The target is a dihydrolipoamide acyltransferase from Actinomycetota, possibly a single domain of it: MGTSDPPIDVRIPHSGLVEEAVVLEWLVDDGQVVEAGVRLVVIELEKINLEIESPASGRIVILVPASDTEVVVGTTIAQIYA

The starting binder is a nanobody, numbered sequentially like the target: QVQLVESGGGLVQPRGSLRLSCAASGFTLPILLASWYRQAPGKEREMVSTINPRTGQSNYSDSVKGRFTISRDNAKNTVYLHMNSLKPEDTAVYYCNAWGGNLEPWGQGTQVTVSS

Folding the sequences together gives this model.
Amino acid sequence: MGTSDPPIDVRIPHSGLVEEAVVLEWLVDDGQVVEAGVRLVVIELEKINLEIESPASGRIVILVPASDTEVVVGTTIAQIYA
Amino acid sequence: QVQLVESGGGLVQPRGSLRLSCAASGFTLPILLASWYRQAPGKEREMVSTINPRTGQSNYSDSVKGRFTISRDNAKNTVYLHMNSLKPEDTAVYYCNAWGGNLEPWGQGTQVTVSS
């Protein structure tokens, strides 16, 4: 791992007073090479579904699998390694 | 530079209407979530409404349901809050927040004052 190039976090957005979200479905496989802007995951937050797109190009490492379990907002759910 | 600018606030009579605008610029990736919050003097900031600009799916706090409508114009990269049936308790500074490309900027706020 490069000392000057940490991975780029994919996080659940901080939506003010909302405390929890659900990771509904990953649209890519763990370990897949993705390009910036590709759709990665569907989450539910504030009763709204949204698709998070990759902030960078690289290999994705999925940290939080899709499930019915609530996850604290701001949690890193994946990382992108260039 | 990523920036959100709110406008449209002002002084309005009870049961009146206003439309707030939140204009976004400088985002290199799409905005995935946009929200309106408000803060009255001496109170905590509270969520008013949230929208996914891509789909139009939206949510509202109980205090504004049926009176306020959130919408967007993606061509102008702008989110609106249409406020109807305004009450003195709606008096607050209204803030816009957006999330896109791991950025979560806030606007400067726009004052809404509902006279009694």

The site spans the target's P13–V18 loop, loop residues E46 and K47, and the I48–I52 strand. Initially, the binder's L32 and L33 in CDR1 rest against that strand, while N52, Q57 and N59 in CDR2 hydrogen-bond to the target backbone. In CDR3, W99 contacts target P13 and I52. All structures and outcomes here are computed, with nothing measured experimentally.

## Variant 1: L32Q and E104D

The L32Q and E104D variant looks like a better binder than the starting design in the prediction. L32 lies against target I52, whereas Q32 hydrogen-bonds to the backbone of target E51. The shorter D104 only grazes target H14, and binder P30 leaves target E53. The new bond may help, but neither edit is tested alone. Both enter the baseline, the best design so far.

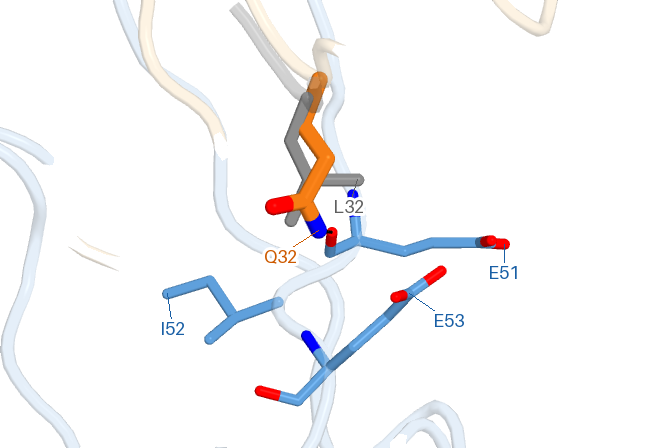
L32Q beside target E51, I52 and E53, with the old side chain gray, the new one orange and target residues blue. Throughout, dashed lines are the polar contacts of just the one model drawn; only those that persist from model to model count as bonds in the text.

## Variant 2: L33K

For L33K, predicted binding is higher. Leucine touches target I48 and L50. Lysine keeps the L50 contact, reaches target L45 and forms a salt bridge with target E46, which also gains hydrogen bonds from binder Y37 and T50. Lysine plausibly suits this spot because its carbon chain can lie along hydrophobic residues while its charged tip meets the acid. L33K joins the baseline.

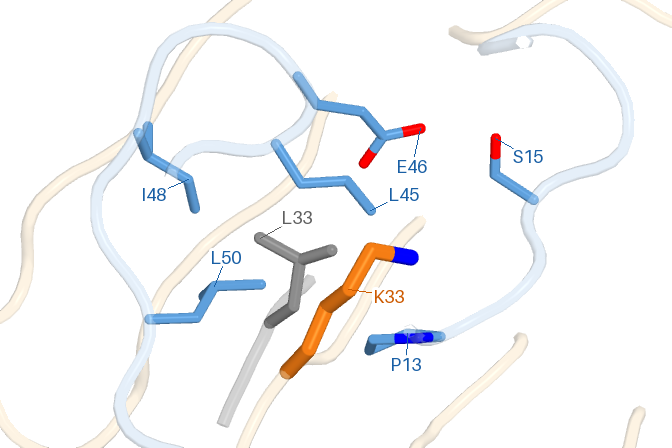
L33K among target L45, E46, I48 and L50.

## Variant 3: N59P

N59P seems to hurt predicted binding badly. N59 hydrogen-bonds to the backbone of target E46 and leans on target K47, but with proline the binder cannot be placed reliably. Proline cannot donate that bond and may also distort CDR2. N59 stays.

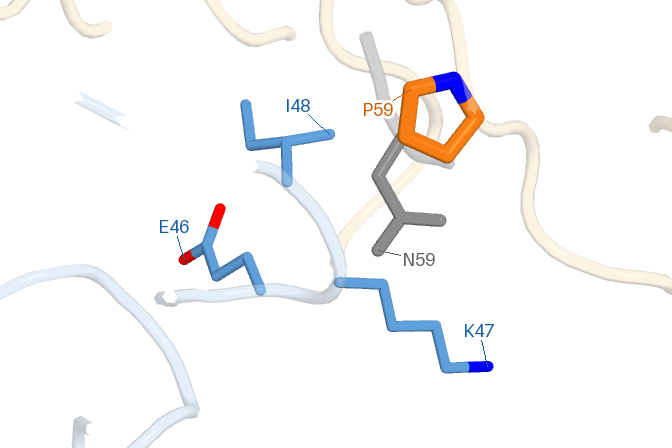
N59P near target E46, K47 and I48.

## Variant 4: K33H

According to the structural model, K33H greatly decreases binding. Histidine keeps only the contact with target L50, and binder T50 loses its hold on target E46 and I48. New contacts with target E53 and R11 do not compensate. Shorter and mostly neutral, histidine probably cannot replace lysine's salt bridge, so K33 remains.

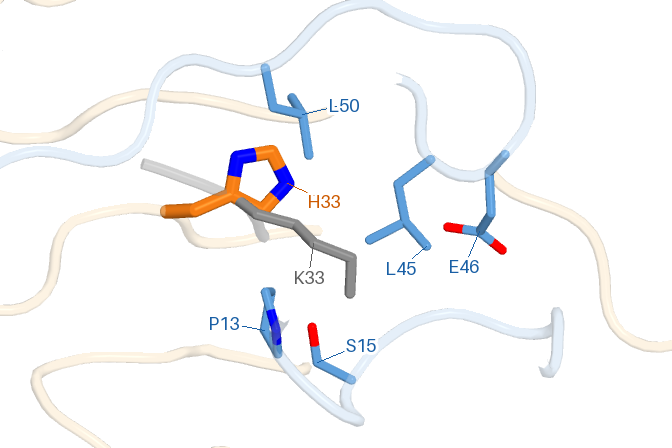
K33H with target L45, E46 and L50.

## Variant 5: N52Q and N97L

Together, N52Q and N97L are expected to weaken the complex sharply. N52 hydrogen-bonds to target E51 and the target N49 backbone, while the longer glutamine simply rests on target I48. N97 has no stable contact in this baseline, and L97 only brushes target G16. The lost bonds are a plausible cause, though the edits are not separated. Neither is kept.

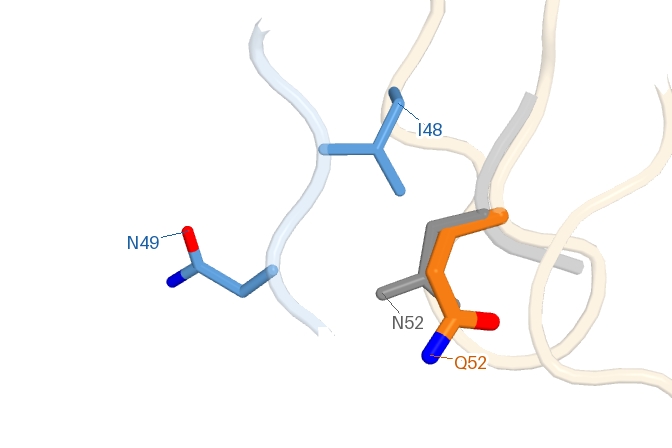
N52Q near target I48 and N49, with the old binder overlaid on the new pose.

## Variant 6: S58L

The S58L variant is predicted to bind better than the baseline. Both side chains only graze target I48, so direct contacts do not explain the gain. The effect may be indirect, since binder K33 now touches target I48 and binder Q57 bonds to the target K47 backbone. S58L carries forward.

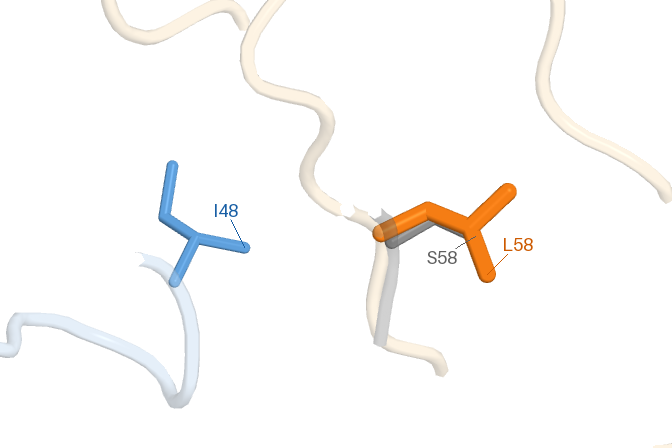
S58L beside target I48, with the old binder overlaid on the new pose.

## Variant 7: R54K

For R54K, computed binding is about steady. Arginine's salt bridge with target E51 gives way to a glancing contact, suggesting that this bridge adds little, at least while a positive charge remains nearby. The baseline keeps R54.

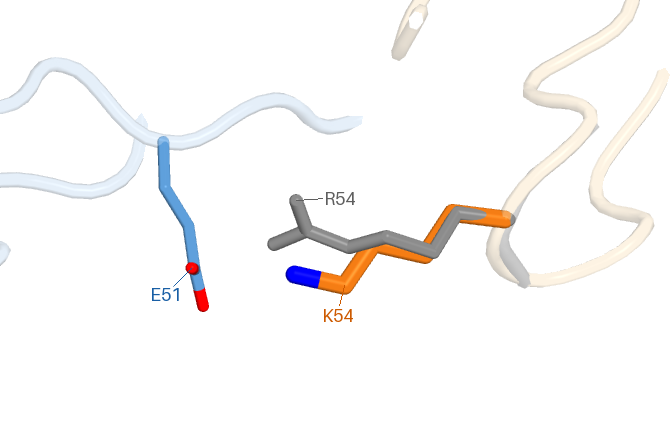
R54K beside target E51.

## Variant 8: T50W

T50W seems to hurt modelled binding severely. Threonine hydrogen-bonds to target E46 and touches target I48, while tryptophan keeps only the latter contact. Binder K33 and S35 also lose contacts with E46, so the bulky ring probably disrupts the polar cluster around that acid. The edit is dropped.

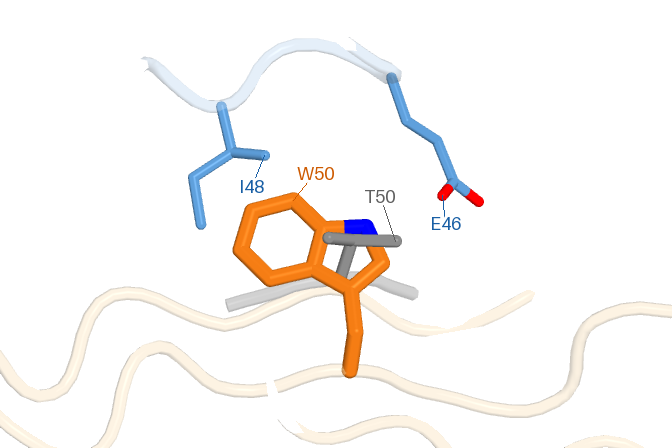
T50W with target E46 and I48.

## Variant 9: D104N

In the model, D104N greatly decreases binding. In the current baseline, D104 sits against target H14 and S15 and hydrogen-bonds to the target G16 backbone. Asparagine makes no lasting contact despite its similar size, perhaps because a charged carboxylate accepts a backbone hydrogen bond more strongly than a neutral amide. D104 stays.

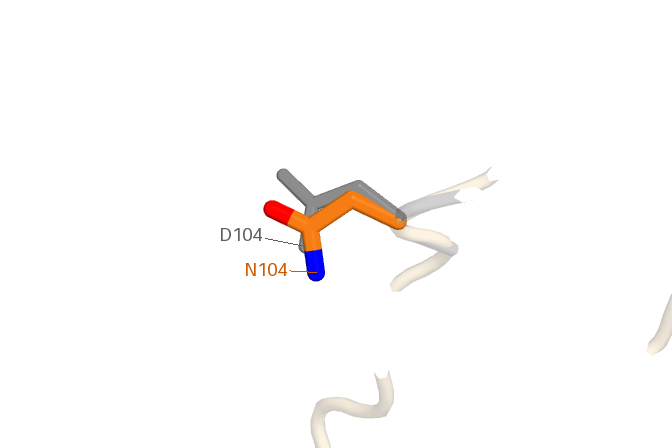
D104N, with the old binder overlaid on the new pose and no target residues drawn.

## Variant 10: N52F and R54N

N52F with R54N is expected to weaken the complex greatly. The backbone bond to target N49 and the salt bridge to target E51 both disappear. The binder adopts a different pose, with F52 against target I62, L63 and P65 and no stable contact for N54. Neither edit can be blamed alone, and both are dropped.

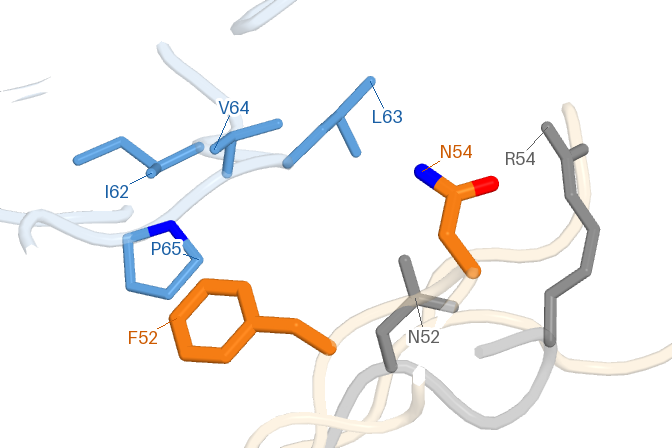
N52F and R54N with target I62, L63, V64 and P65, the old binder overlaid on the new pose.

## Variant 11: K33L and D104E

The K33L and D104E variant looks far worse than the baseline in predicted binding. Both edits restore starting residues. Leucine touches target S15, I48 and L50 but forms no salt bridge, and binder S35 and T50 lose their bonds to target E46. The longer E104 bonds to the target backbone at H14 instead of G16. Either change could contribute, and neither is kept.

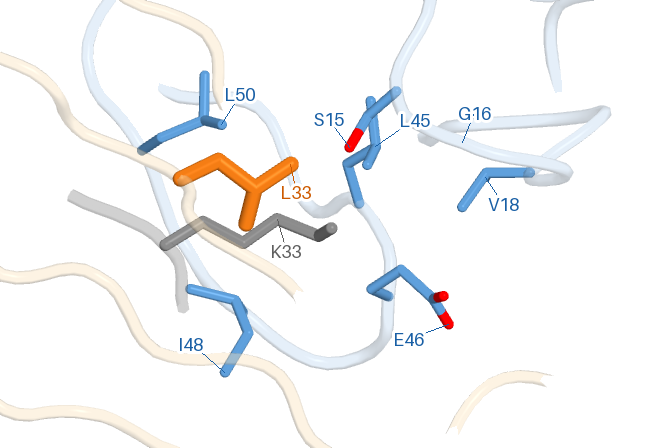
K33L among target S15, E46, I48 and L50.

## Variant 12: N52M

For N52M, predicted binding is much lower. No reliable binding arrangement emerges. Methionine's side chain cannot reproduce asparagine's hydrogen bond to the target N49 backbone. The glutamine and phenylalanine variants also lack that bond, suggesting that both length and polarity matter. N52 remains.

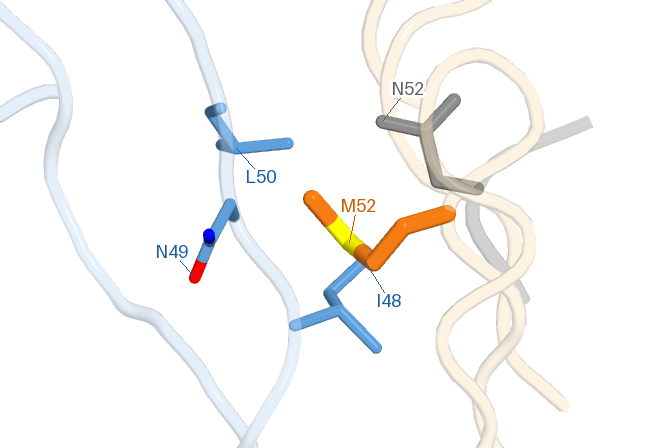
N52M near target I48, N49 and L50, with the variant overlaid on the earlier design's pose.

## Variant 13: L58E

L58E seems to matter little for predicted binding. Glutamate, like leucine, only skims target I48. Since a charged residue does about as well, hydrophobic packing is unlikely to explain leucine's advantage over serine. The baseline keeps L58.

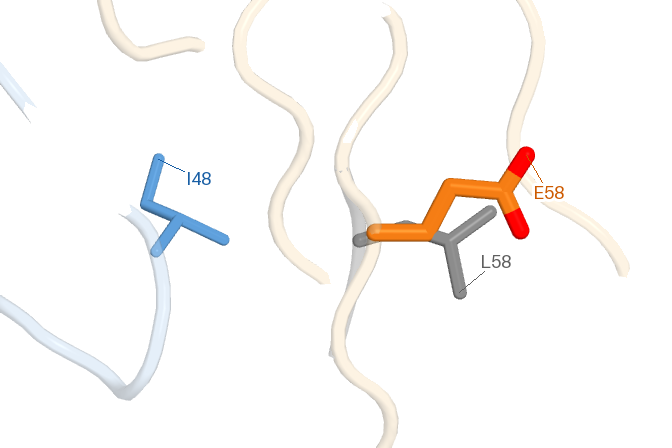
L58E beside target I48.

## Variant 14: K33L

According to the structural model, K33L alone decreases binding. Leucine nestles against target L45, I48 and L50, but target E46 loses its salt bridge and its hydrogen bonds from binder S35, Y37 and T50. This supports the idea that lysine organizes the cluster. The drop is smaller than in variant 11, suggesting that D104E adds a cost there. K33 stays.

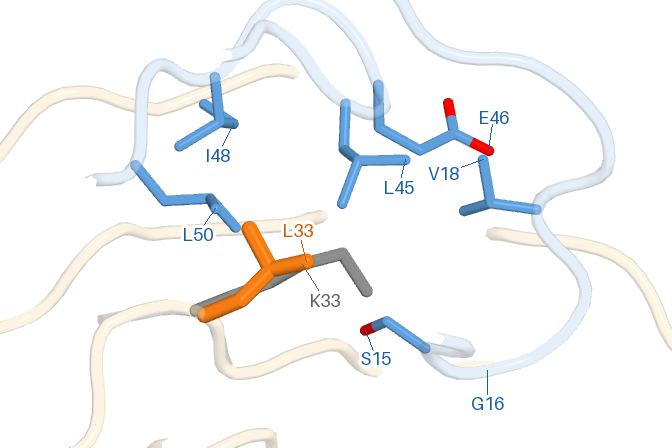
K33L with target L45, E46, I48 and L50.

## Variant 15: T50R

T50R is expected to weaken the complex substantially. Arginine replaces threonine's hydrogen bond to target E46 with a salt bridge, but binder K33 no longer packs against that acid and binder S35 loses its bond to it. As with tryptophan, crowding is the likely problem, even with a complementary charge. T50 is retained.

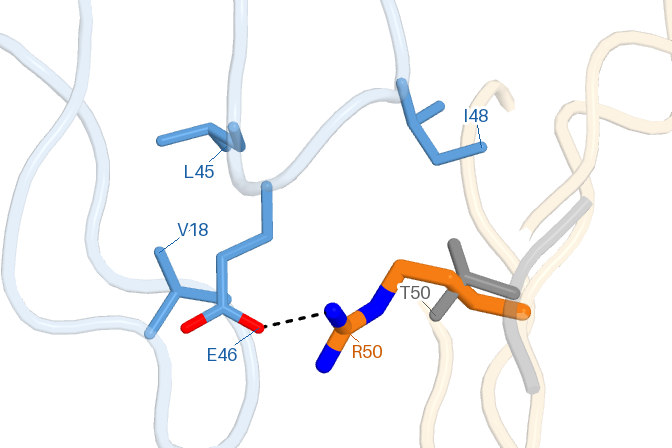
T50R among target V18, L45, E46 and I48.

## Variant 16: S35K and N102M

The S35K and N102M variant is predicted to be a far worse binder than the baseline. S35 hydrogen-bonds to target E46, while N102 hardly reaches target P13. The variant has no dependable placement on the target. A second lysine may crowd K33, but the two edits cannot be disentangled, and neither is kept.

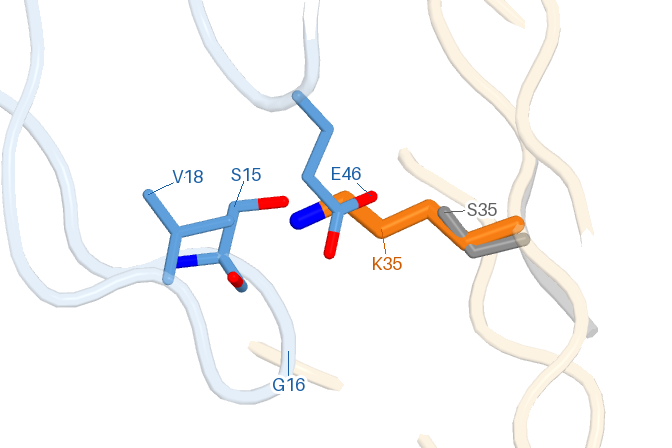
S35K near target S15, G16, V18 and E46, with the variant overlaid on the earlier design's pose.

## What this target wants

The best design is variant 6, which carries L32Q, L33K, S58L and E104D. Its interface is modelled confidently, and it is predicted to bind far better than the start.

Its sequence is: QVQLVESGGGLVQPRGSLRLSCAASGFTLPIQKASWYRQAPGKEREMVSTINPRTGQLNYSDSVKGRFTISRDNAKNTVYLHMNSLKPEDTAVYYCNAWGGNLDPWGQGTQVTVSS

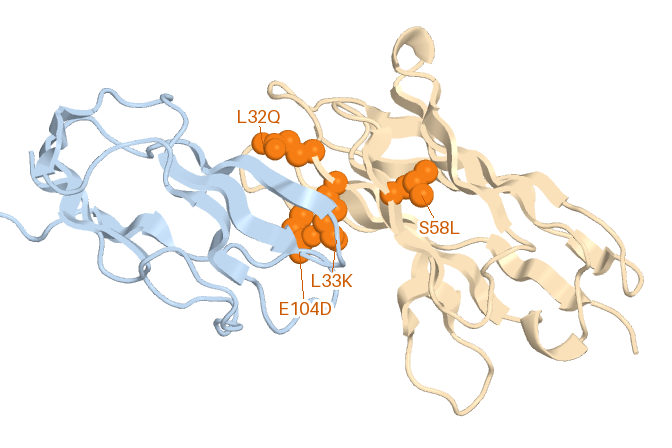
The final complex, with the target pale blue, the binder pale orange and side chains that differ from the start as orange spheres.

The predictions favor a compact polar cluster around target E46: lysine at binder position 33, supported by the hydroxyls of S35, Y37 and T50. They also favor polar side chains that meet the target backbone. Binder Q32, N52, Q57 and N59 do this along target E46–E51, while a short acid at binder position 104 reaches target G16. Binder W99 and W106 add aromatic packing, though neither is varied.

Binder position 54 tolerates lysine, and 58 accepts leucine or glutamate. The predictions argue against leucine or histidine at 33, bulk at 50, larger replacements for N52, proline at 59 and a neutral amide at 104. In these models, a new contact, even a salt bridge, does not make up for disturbing the network around target E46.